Designing a nanobody against the hydrogenase subunit HndA

A binder at this site had to satisfy greasy and charged groups lying side by side. Leucine and methionine side chains sat among exposed stretches of backbone, with arginine and glutamate close at hand. Covering the nonpolar groups can favor binding, but any polar group covered along with them gives up water and needs a new partner. The target was subunit HndA of the NADP-reducing hydrogenase from Anaerohalosphaera lusitana. All structures and binding effects described here were inferred by computation, and none was observed in an experiment.

Target sequence: MFRRKKKLEITICMGSSCFSRGSRDSLEVLQKYLEEEGLEEKVDLRGALCMGNCKKGPNMVVSDEEYENVTPGTVVDIVKHHLERK

Starting nanobody: QVQLVESGGGSVQAGGSLRLSCAASGSTDSIEDMGWFRQAPGKEREGVAALDREYGRTYYADSVKGRFTVSLDNAKNTVYLQMNSLKPEDTALYYCAALDMHKDDSGRYEYEHYWGQGTQVTVSA

Folding the sequences together gives this model.
């Protein structure tokens, strides 16, 4: 018997440029989704001050996949896609 | 309450080096990330380098990769920026920043950004 997979790691850019471009709203929408669906234990959500690509922001990394121009309208779909994979 | 105090700025010739320091004090237990931003006159503040406190992951702007190194002394709550091979375009006011992020009793994420006053770096051609 092998150990089950770890939590889905999500890093969202919380630098000042990304926040002014909408990362704050995306974080609030994502947090609400996780609460409403009872998914908090399946996700490890972290912030980062700088992800090196603020010009293409707001940025988010899920597992090892980088997403650019993440919006409140897309953030849940991105995370849901990863949670439903395989 | 977190206070950030930068030091180490100054003037240097192109090709030279500087090391910035930023000491954090106050309620630092929930600080998740520390790093450096910079702002040249008339430009938007931009991220330079950051370091995740728990896992030690580092992030760099493309313009500084290979030249700058961010590091953290957790025991002193101090982040450093070693700046090598400095160029005139690195001239800016450099800000230390910290991200406090934690779950409250309800499981909701709370966050706060803290900023230092900035330290000037000037690189002459």
């Amino acid at each position: 018997m092998f150990r089950r997979k770890k939590k889905l790691e999500i890093t969202i850019c919380m630098g000042s440029s990304c926040f002014s471009r909408g990362s704050r709203d995306s974080l609030e929408v994502l947090q609400k989704y996780l609460e409403e669906e009872g998914l908090e234990e399946k996700v490890d959500l972290r912030g980062a001050l700088c992800m090196g690509n603020c010009k293409k922001g707001p940025n988010m990394v899920v597992s090892d996949e980088e997403y650019e121009n993440v919006t409140p309208g897309t953030v849940v779909d991105i995370v849901k896609h990863h949670l439903e994979r395989k | 309450q977190v206070q950030l105090v930068e030091s180490g700025g100054g003037s240097v010739q192109a090709g030279g080096s500087l090391r910035l320091s930023c000491a954090a004090s106050g309620s630092t237990d929930s600080i998740e990330d520390m790093g450096w931003f910079r702002q040249a006159p008339g430009k938007e503040r931009e991220g330079v380098a950051a370091l995740d406190r728990e896992y030690g992951r580092t992030y760099y702007a493309d313009s500084v990769k290979g030249r700058f190194t961010v590091s953290l002394d957790n025991a002193k709550n101090t982040v450093y920026l070693q700046m090598n091979s400095l160029k005139p375009e690195d001239t800016a006011l450099y800000y230390c920043a910290a991200l406090d992020m934690h779950k409250d009793d309800s499981g909701r994420y709370e966050y706060e950004h803290y900023w230092g006053q900035g330290t000037q770096v000037t690189v002459s051609a």

Residues were numbered sequentially along each chain, without an antibody numbering scheme. Every swap was made in the binder, and each design was compared with the baseline, the best design up to that point.

The first design combined D to Y at position 52 and Y to F at position 55, both in CDR2, with R to K at position 108 in CDR3. This variant was predicted to lose affinity. In the baseline, D52 had formed a salt bridge with target R46, Y55 had packed against the same arginine, and R108 had paired with target E35. The variant had no reliable pose. Removing the charge at position 52 may have mattered, but the three effects could not be separated.

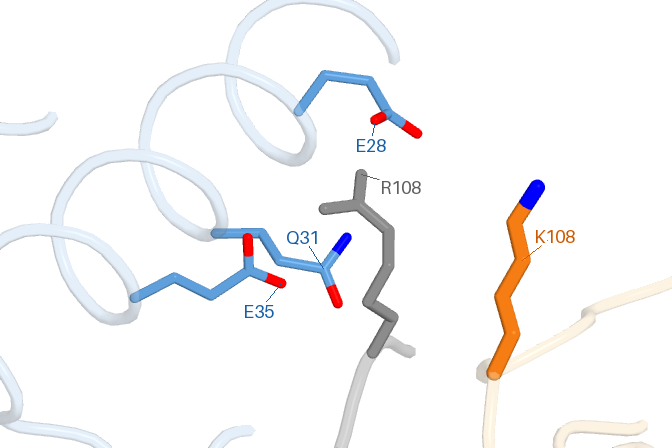
R to K at position 108 near target E28, Q31 and E35, with the variant laid onto the earlier pose, the old side chain gray, the new one orange and target residues blue. Only one of the repeated predictions is pictured each time, with dashes for its possible hydrogen bonds; the text counts only contacts that most of the models share.

The second design swapped R to W at position 108, and predicted binding was essentially unchanged. The salt bridge to target E35 gave way to a glancing contact with target E28 and Q31, while binder Y55 and H113 picked up packing on target E9 and S16, respectively. The ion pair thus seemed dispensable, as exposed ones often are. The baseline was kept.

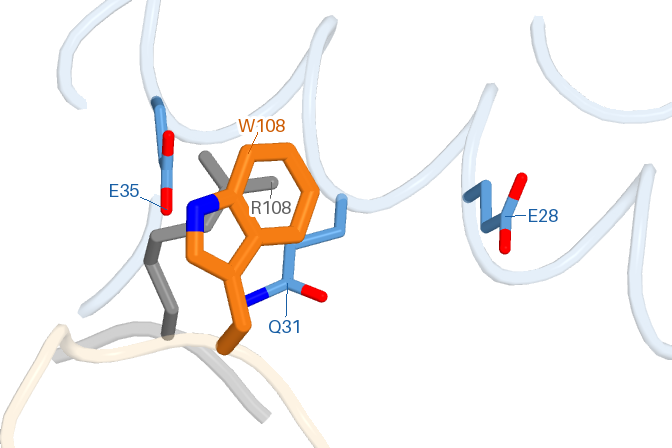
R to W at position 108, with target E28, Q31 and E35.

With L to M at position 99 in CDR3, computed affinity decreased. The leucine had nestled against target M14, G47 and L49, and the methionine variant could not be placed with confidence. Both side chains are nonpolar and similar in size, so the result suggested that this patch was sensitive to shape as well as greasiness.

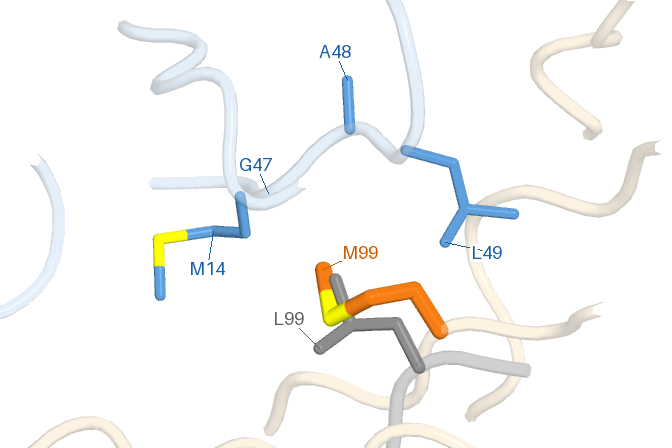
L to M at position 99, with target M14, G47, A48 and L49.

The next design joined Y to H at position 59 in CDR2 with L to W at position 99 and G to R at position 107 in CDR3. It was expected to associate less readily than the baseline. Y59 had rested on target C50 and M51, L99 had occupied the nonpolar patch, and G107 had only grazed target Q31. No dependable pose emerged. Tryptophan may have crowded the leucine's space, although either other swap could have contributed.

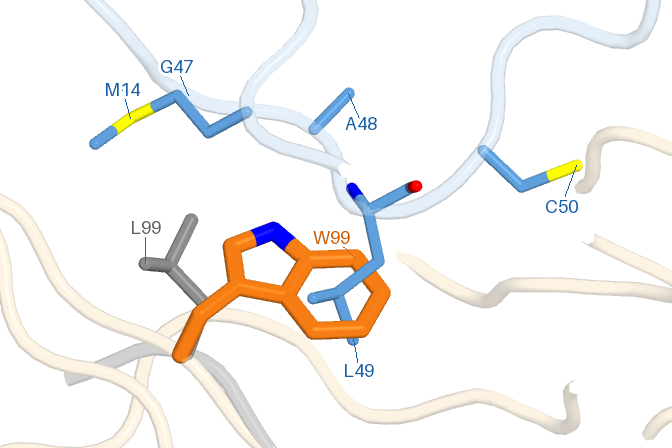
L to W at position 99, laid onto the earlier pose beside target M14, G47, A48, L49 and C50.

Another design carried E to R at position 32 in CDR1, with A to T at position 97 and L to I at position 99 in CDR3. It lost affinity in the model. E32 had formed a salt bridge with target R46, and both A97 and L99 had touched target L49. The variant's pose was uncertain. Like charges facing each other and side chains branching close to the backbone were both plausible liabilities, but neither was tested alone.

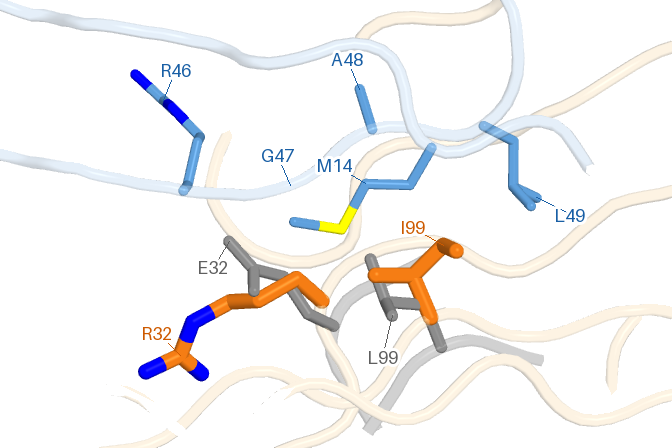
L to I at position 99 and E to R at position 32, with target M14, R46, G47, A48 and L49.

After Y to R at position 59, predicted binding improved. The tyrosine's packing on target C50 and M51 was replaced by a hydrogen bond to the backbone of target L49, a natural role for a long, flexible donor. Elsewhere, binder E32 gained a backbone hydrogen bond with target R46, Y55 reached target E9 and Y111 reached target R24, while binder M101 left target M14. The benefit may therefore have come partly from a resettling of the interface. This design became the baseline.

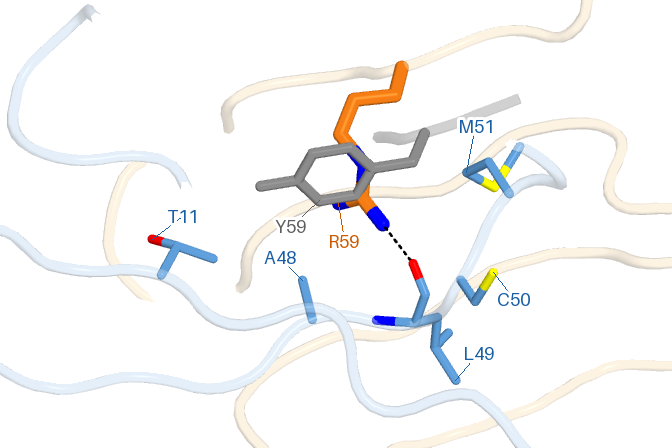
Y to R at position 59, with target T11, A48, L49, C50 and M51.

Swapping L to N at position 99 lowered the computed affinity. Leucine had covered target M14, G47, A48 and L49, whereas asparagine touched only L49. Binder M101 gained packing on target L45, but Y111 lost target R24. A polar amide probably made a poor substitute on this surface. Taken with the methionine result, the loss pointed to a need for both nonpolar character and leucine's shape.

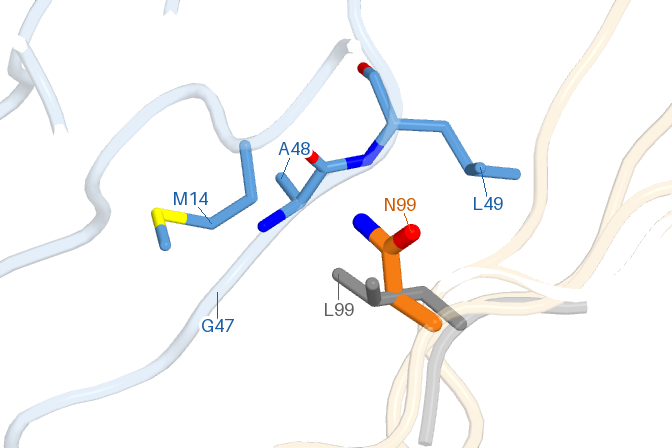
L to N at position 99, with target M14, G47, A48 and L49.

The design with R to K at position 57 in CDR2 was predicted to associate about as readily as the baseline. Lysine preserved the salt bridge to target E9 and no longer lay close to the like charge of target R3. Either cation appeared to serve, and R57 stayed.

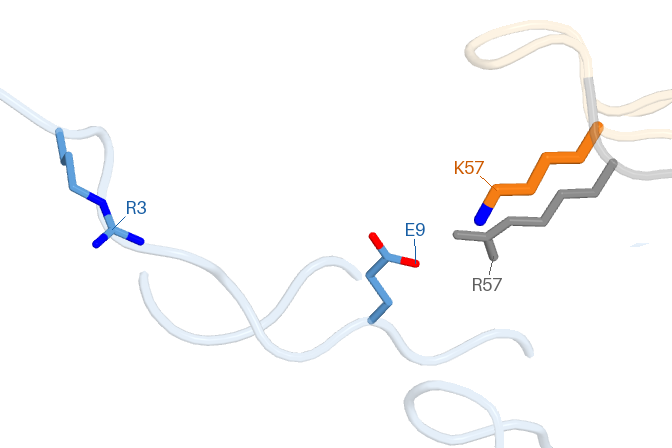
R to K at position 57, with target R3 and E9.

The following design swapped D to W at position 33 in CDR1, along with M to W at position 101 and R to W at position 108 in CDR3. It gained predicted affinity. Like the aspartate, W33 packed on target A48 and L49, but its hydrogen bond went to the backbone of target G47 instead of L49. W101 kept the methionine's contacts with target L27, R46 and G47 and added M14 and L45. R108, which in this baseline paired with target E28, gave way to a ring lying on target Q31, K32 and E35 and hydrogen bonding to E35. Binder E32 meanwhile traded its packing and hydrogen bonds around target R46 and G47 for a salt bridge with R46.

Tryptophan offers a broad nonpolar face and a hydrogen bond donor, which plausibly suited this mixed surface. No single swap could be credited, and W108 alone had made little difference on the starting design. All three were carried into the new baseline.

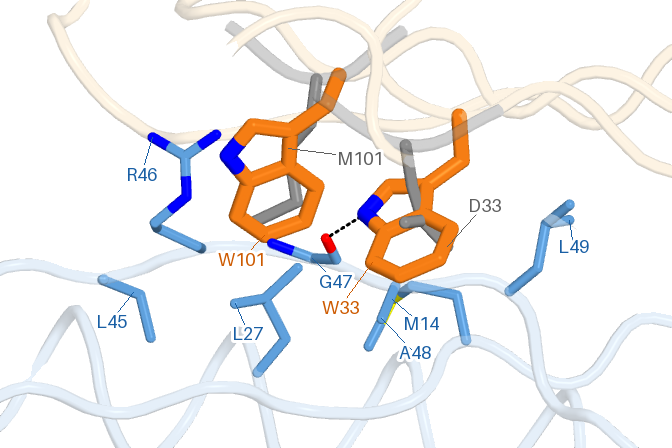
M to W at position 101 and D to W at position 33, with target M14, L27 and L45 through L49.

Binding after E to D at position 54 in CDR2 was predicted to stay about level. The glutamate had formed a salt bridge with target R46, while the shorter aspartate made no lasting contact. That bridge apparently added little, perhaps because other acidic groups already attended the arginine. E54 was retained.

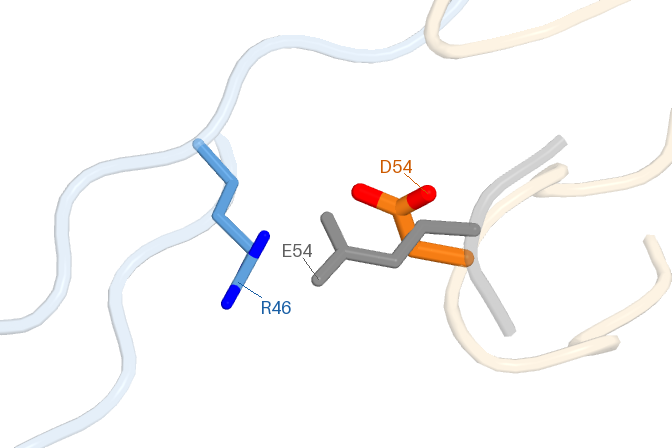
E to D at position 54, with target R46.

As a result of E to L at position 32, computed affinity increased greatly. A salt bridge with target R46 was replaced by packing against that residue. Binder F37 and A97 also gained contact with target L49, although binder R57 moved near the like charge of R46. Arginine has a hydrocarbon stem as well as a charged tip. With binder D52 and E54 available for the tip, leucine may have covered the stem without the cost of stripping water from another carboxylate. L32 entered the baseline.

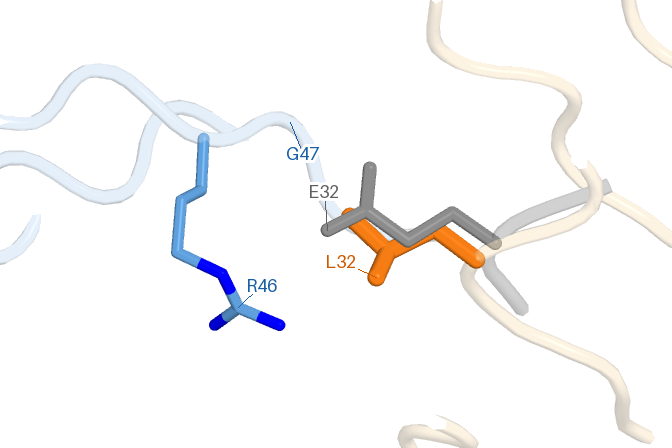
E to L at position 32, with target R46 and G47.

On this new baseline, E to D at position 54 gave a variant expected to associate about as readily as its parent. This time aspartate kept the salt bridge with target R46. The swap had now been neutral both with and without that bridge, suggesting that side chain length mattered little here. It was not adopted.

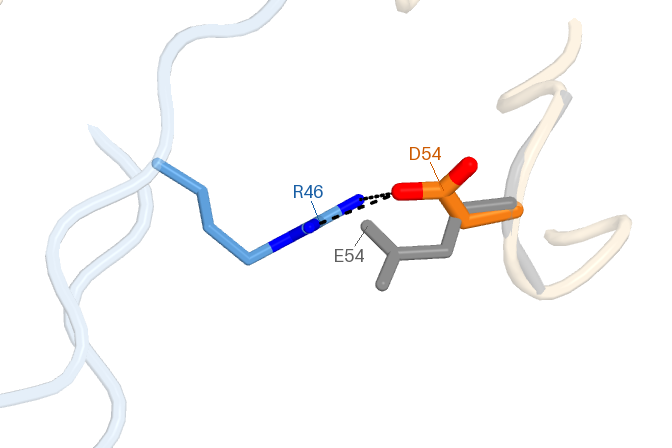
E to D at position 54 in the L32 background, with target R46.

The variant with Y to L at position 55 kept its predicted affinity. Leucine packed on target R46 as tyrosine had, and binder R57 no longer sat near that arginine. The aromatic ring seemed unnecessary for this contact, but replacing it brought no clear gain, so Y55 remained.

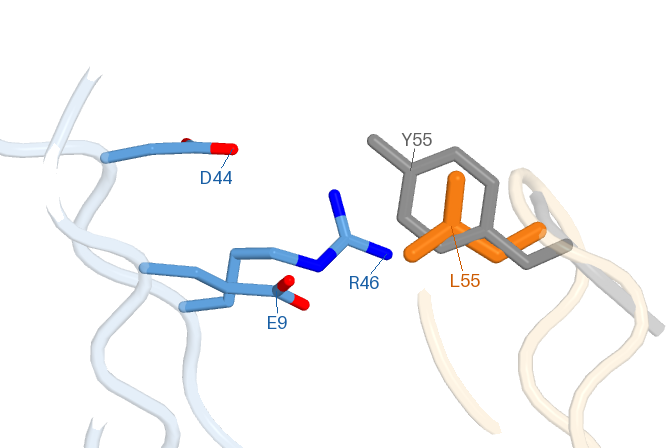
Y to L at position 55, with target E9, D44 and R46.

A further design combined E to D at position 54 and Y to L at position 55 with D to P at position 105 in CDR3. Modelled binding was about the same. D54 still paired with target R46, L55 still packed on it, and binder R57 again drew away from it. Neither residue at position 105 held a stable contact. Combining the tolerated swaps revealed no hidden benefit, and the baseline stood.

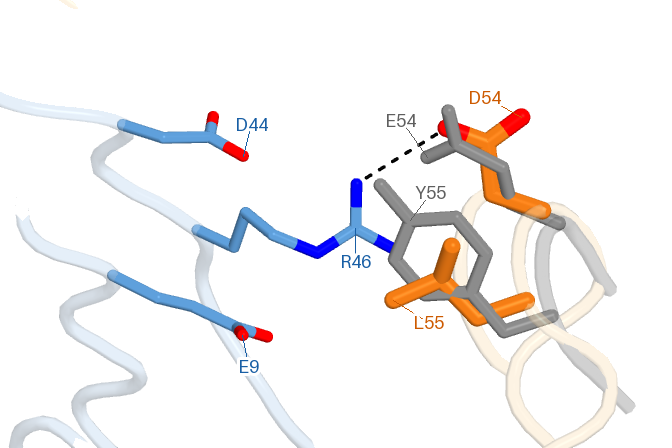
Y to L at position 55 and E to D at position 54, with target E9, D44 and R46.

With D to P at position 105 alone, computed affinity held. Neither side chain engaged the target consistently. Proline can stiffen a loop, but any such effect brought no evident advantage, and D105 was kept.

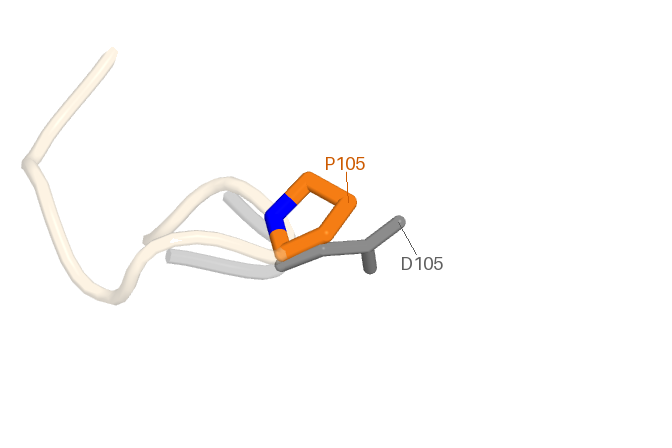
D to P at position 105, with no target residue near enough to be drawn.

The design with H to T at position 113 in CDR3 was predicted to associate less readily than the baseline. Histidine had hydrogen bonded to the backbone of target M14 and packed on M14 and S16. Threonine touched only target G15, and binder W115 lost its contact with S16. New hydrogen bonds from binder Y111 to target S20 and R24 apparently did not compensate. Threonine was probably too short to reproduce the ring's bonding and packing, and H113 stayed.

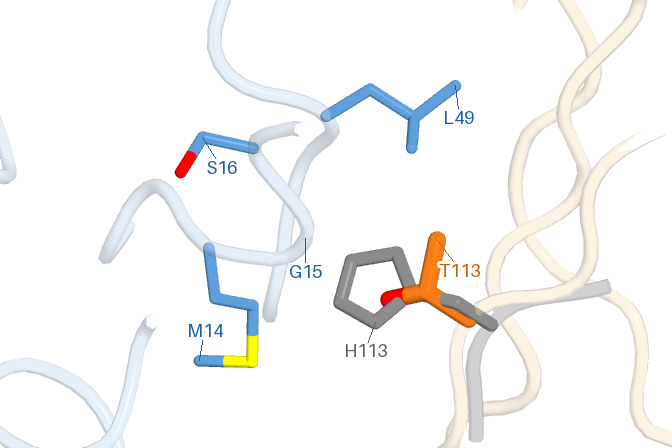
H to T at position 113, with target M14, G15, S16 and L49.

The variant with Y to F at position 109 in CDR3 retained its affinity in the model. Phenylalanine kept the backbone hydrogen bond to target Q31 and the packing on target L45, and added packing on Q31. Elsewhere, a backbone hydrogen bond between binder G47 and target M51 disappeared. The tyrosine hydroxyl seemed dispensable, but the swap offered no advantage and was not kept.

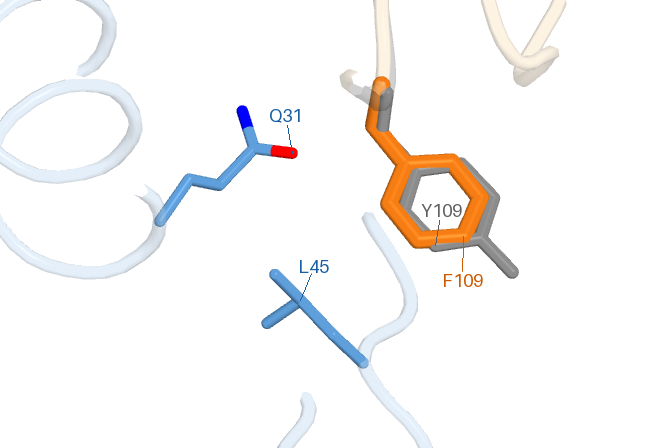
Y to F at position 109, with target Q31 and L45.

The best design overall was therefore the one completed by E to L at position 32, which also carried W33, R59, W101 and W108. It was predicted to bind far better than the starting nanobody, with a confidently modelled interface.

Final nanobody: QVQLVESGGGSVQAGGSLRLSCAASGSTDSILWMGWFRQAPGKEREGVAALDREYGRTRYADSVKGRFTVSLDNAKNTVYLQMNSLKPEDTALYYCAALDWHKDDSGWYEYEHYWGQGTQVTVSA

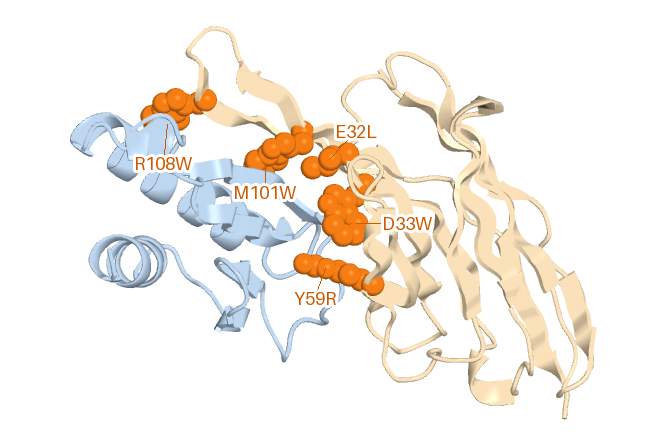
The whole final complex, with the target pale blue, the binder pale orange and the side chains that differ from the start shown as orange spheres.

The predictions favored a binder that covered the target surface from M14 across L45 to L49 with well-fitted nonpolar groups while supplying partners for its backbone. Binder L99 lay at the center, flanked by W33 and W101, each of which packed and made a hydrogen bond to target backbone. These two tryptophans were favored as a set with W108, which lay on the helix bearing target Q31 and E35. Histidine was preferred to threonine at position 113. Arginine was preferred to tyrosine at position 59, although in the final model it packed on target M51 without its earlier hydrogen bond.

Around target R46, the predictions favored leucine at binder position 32, with acidic residues remaining at positions 52 and 54. They allowed either acid at 54, tyrosine or leucine at 55, either arginine or lysine at 57, proline at 105, and tyrosine or phenylalanine at 109. They argued against replacing L99, even with another nonpolar residue, against shortening H113, and against assuming that every salt bridge was worth preserving.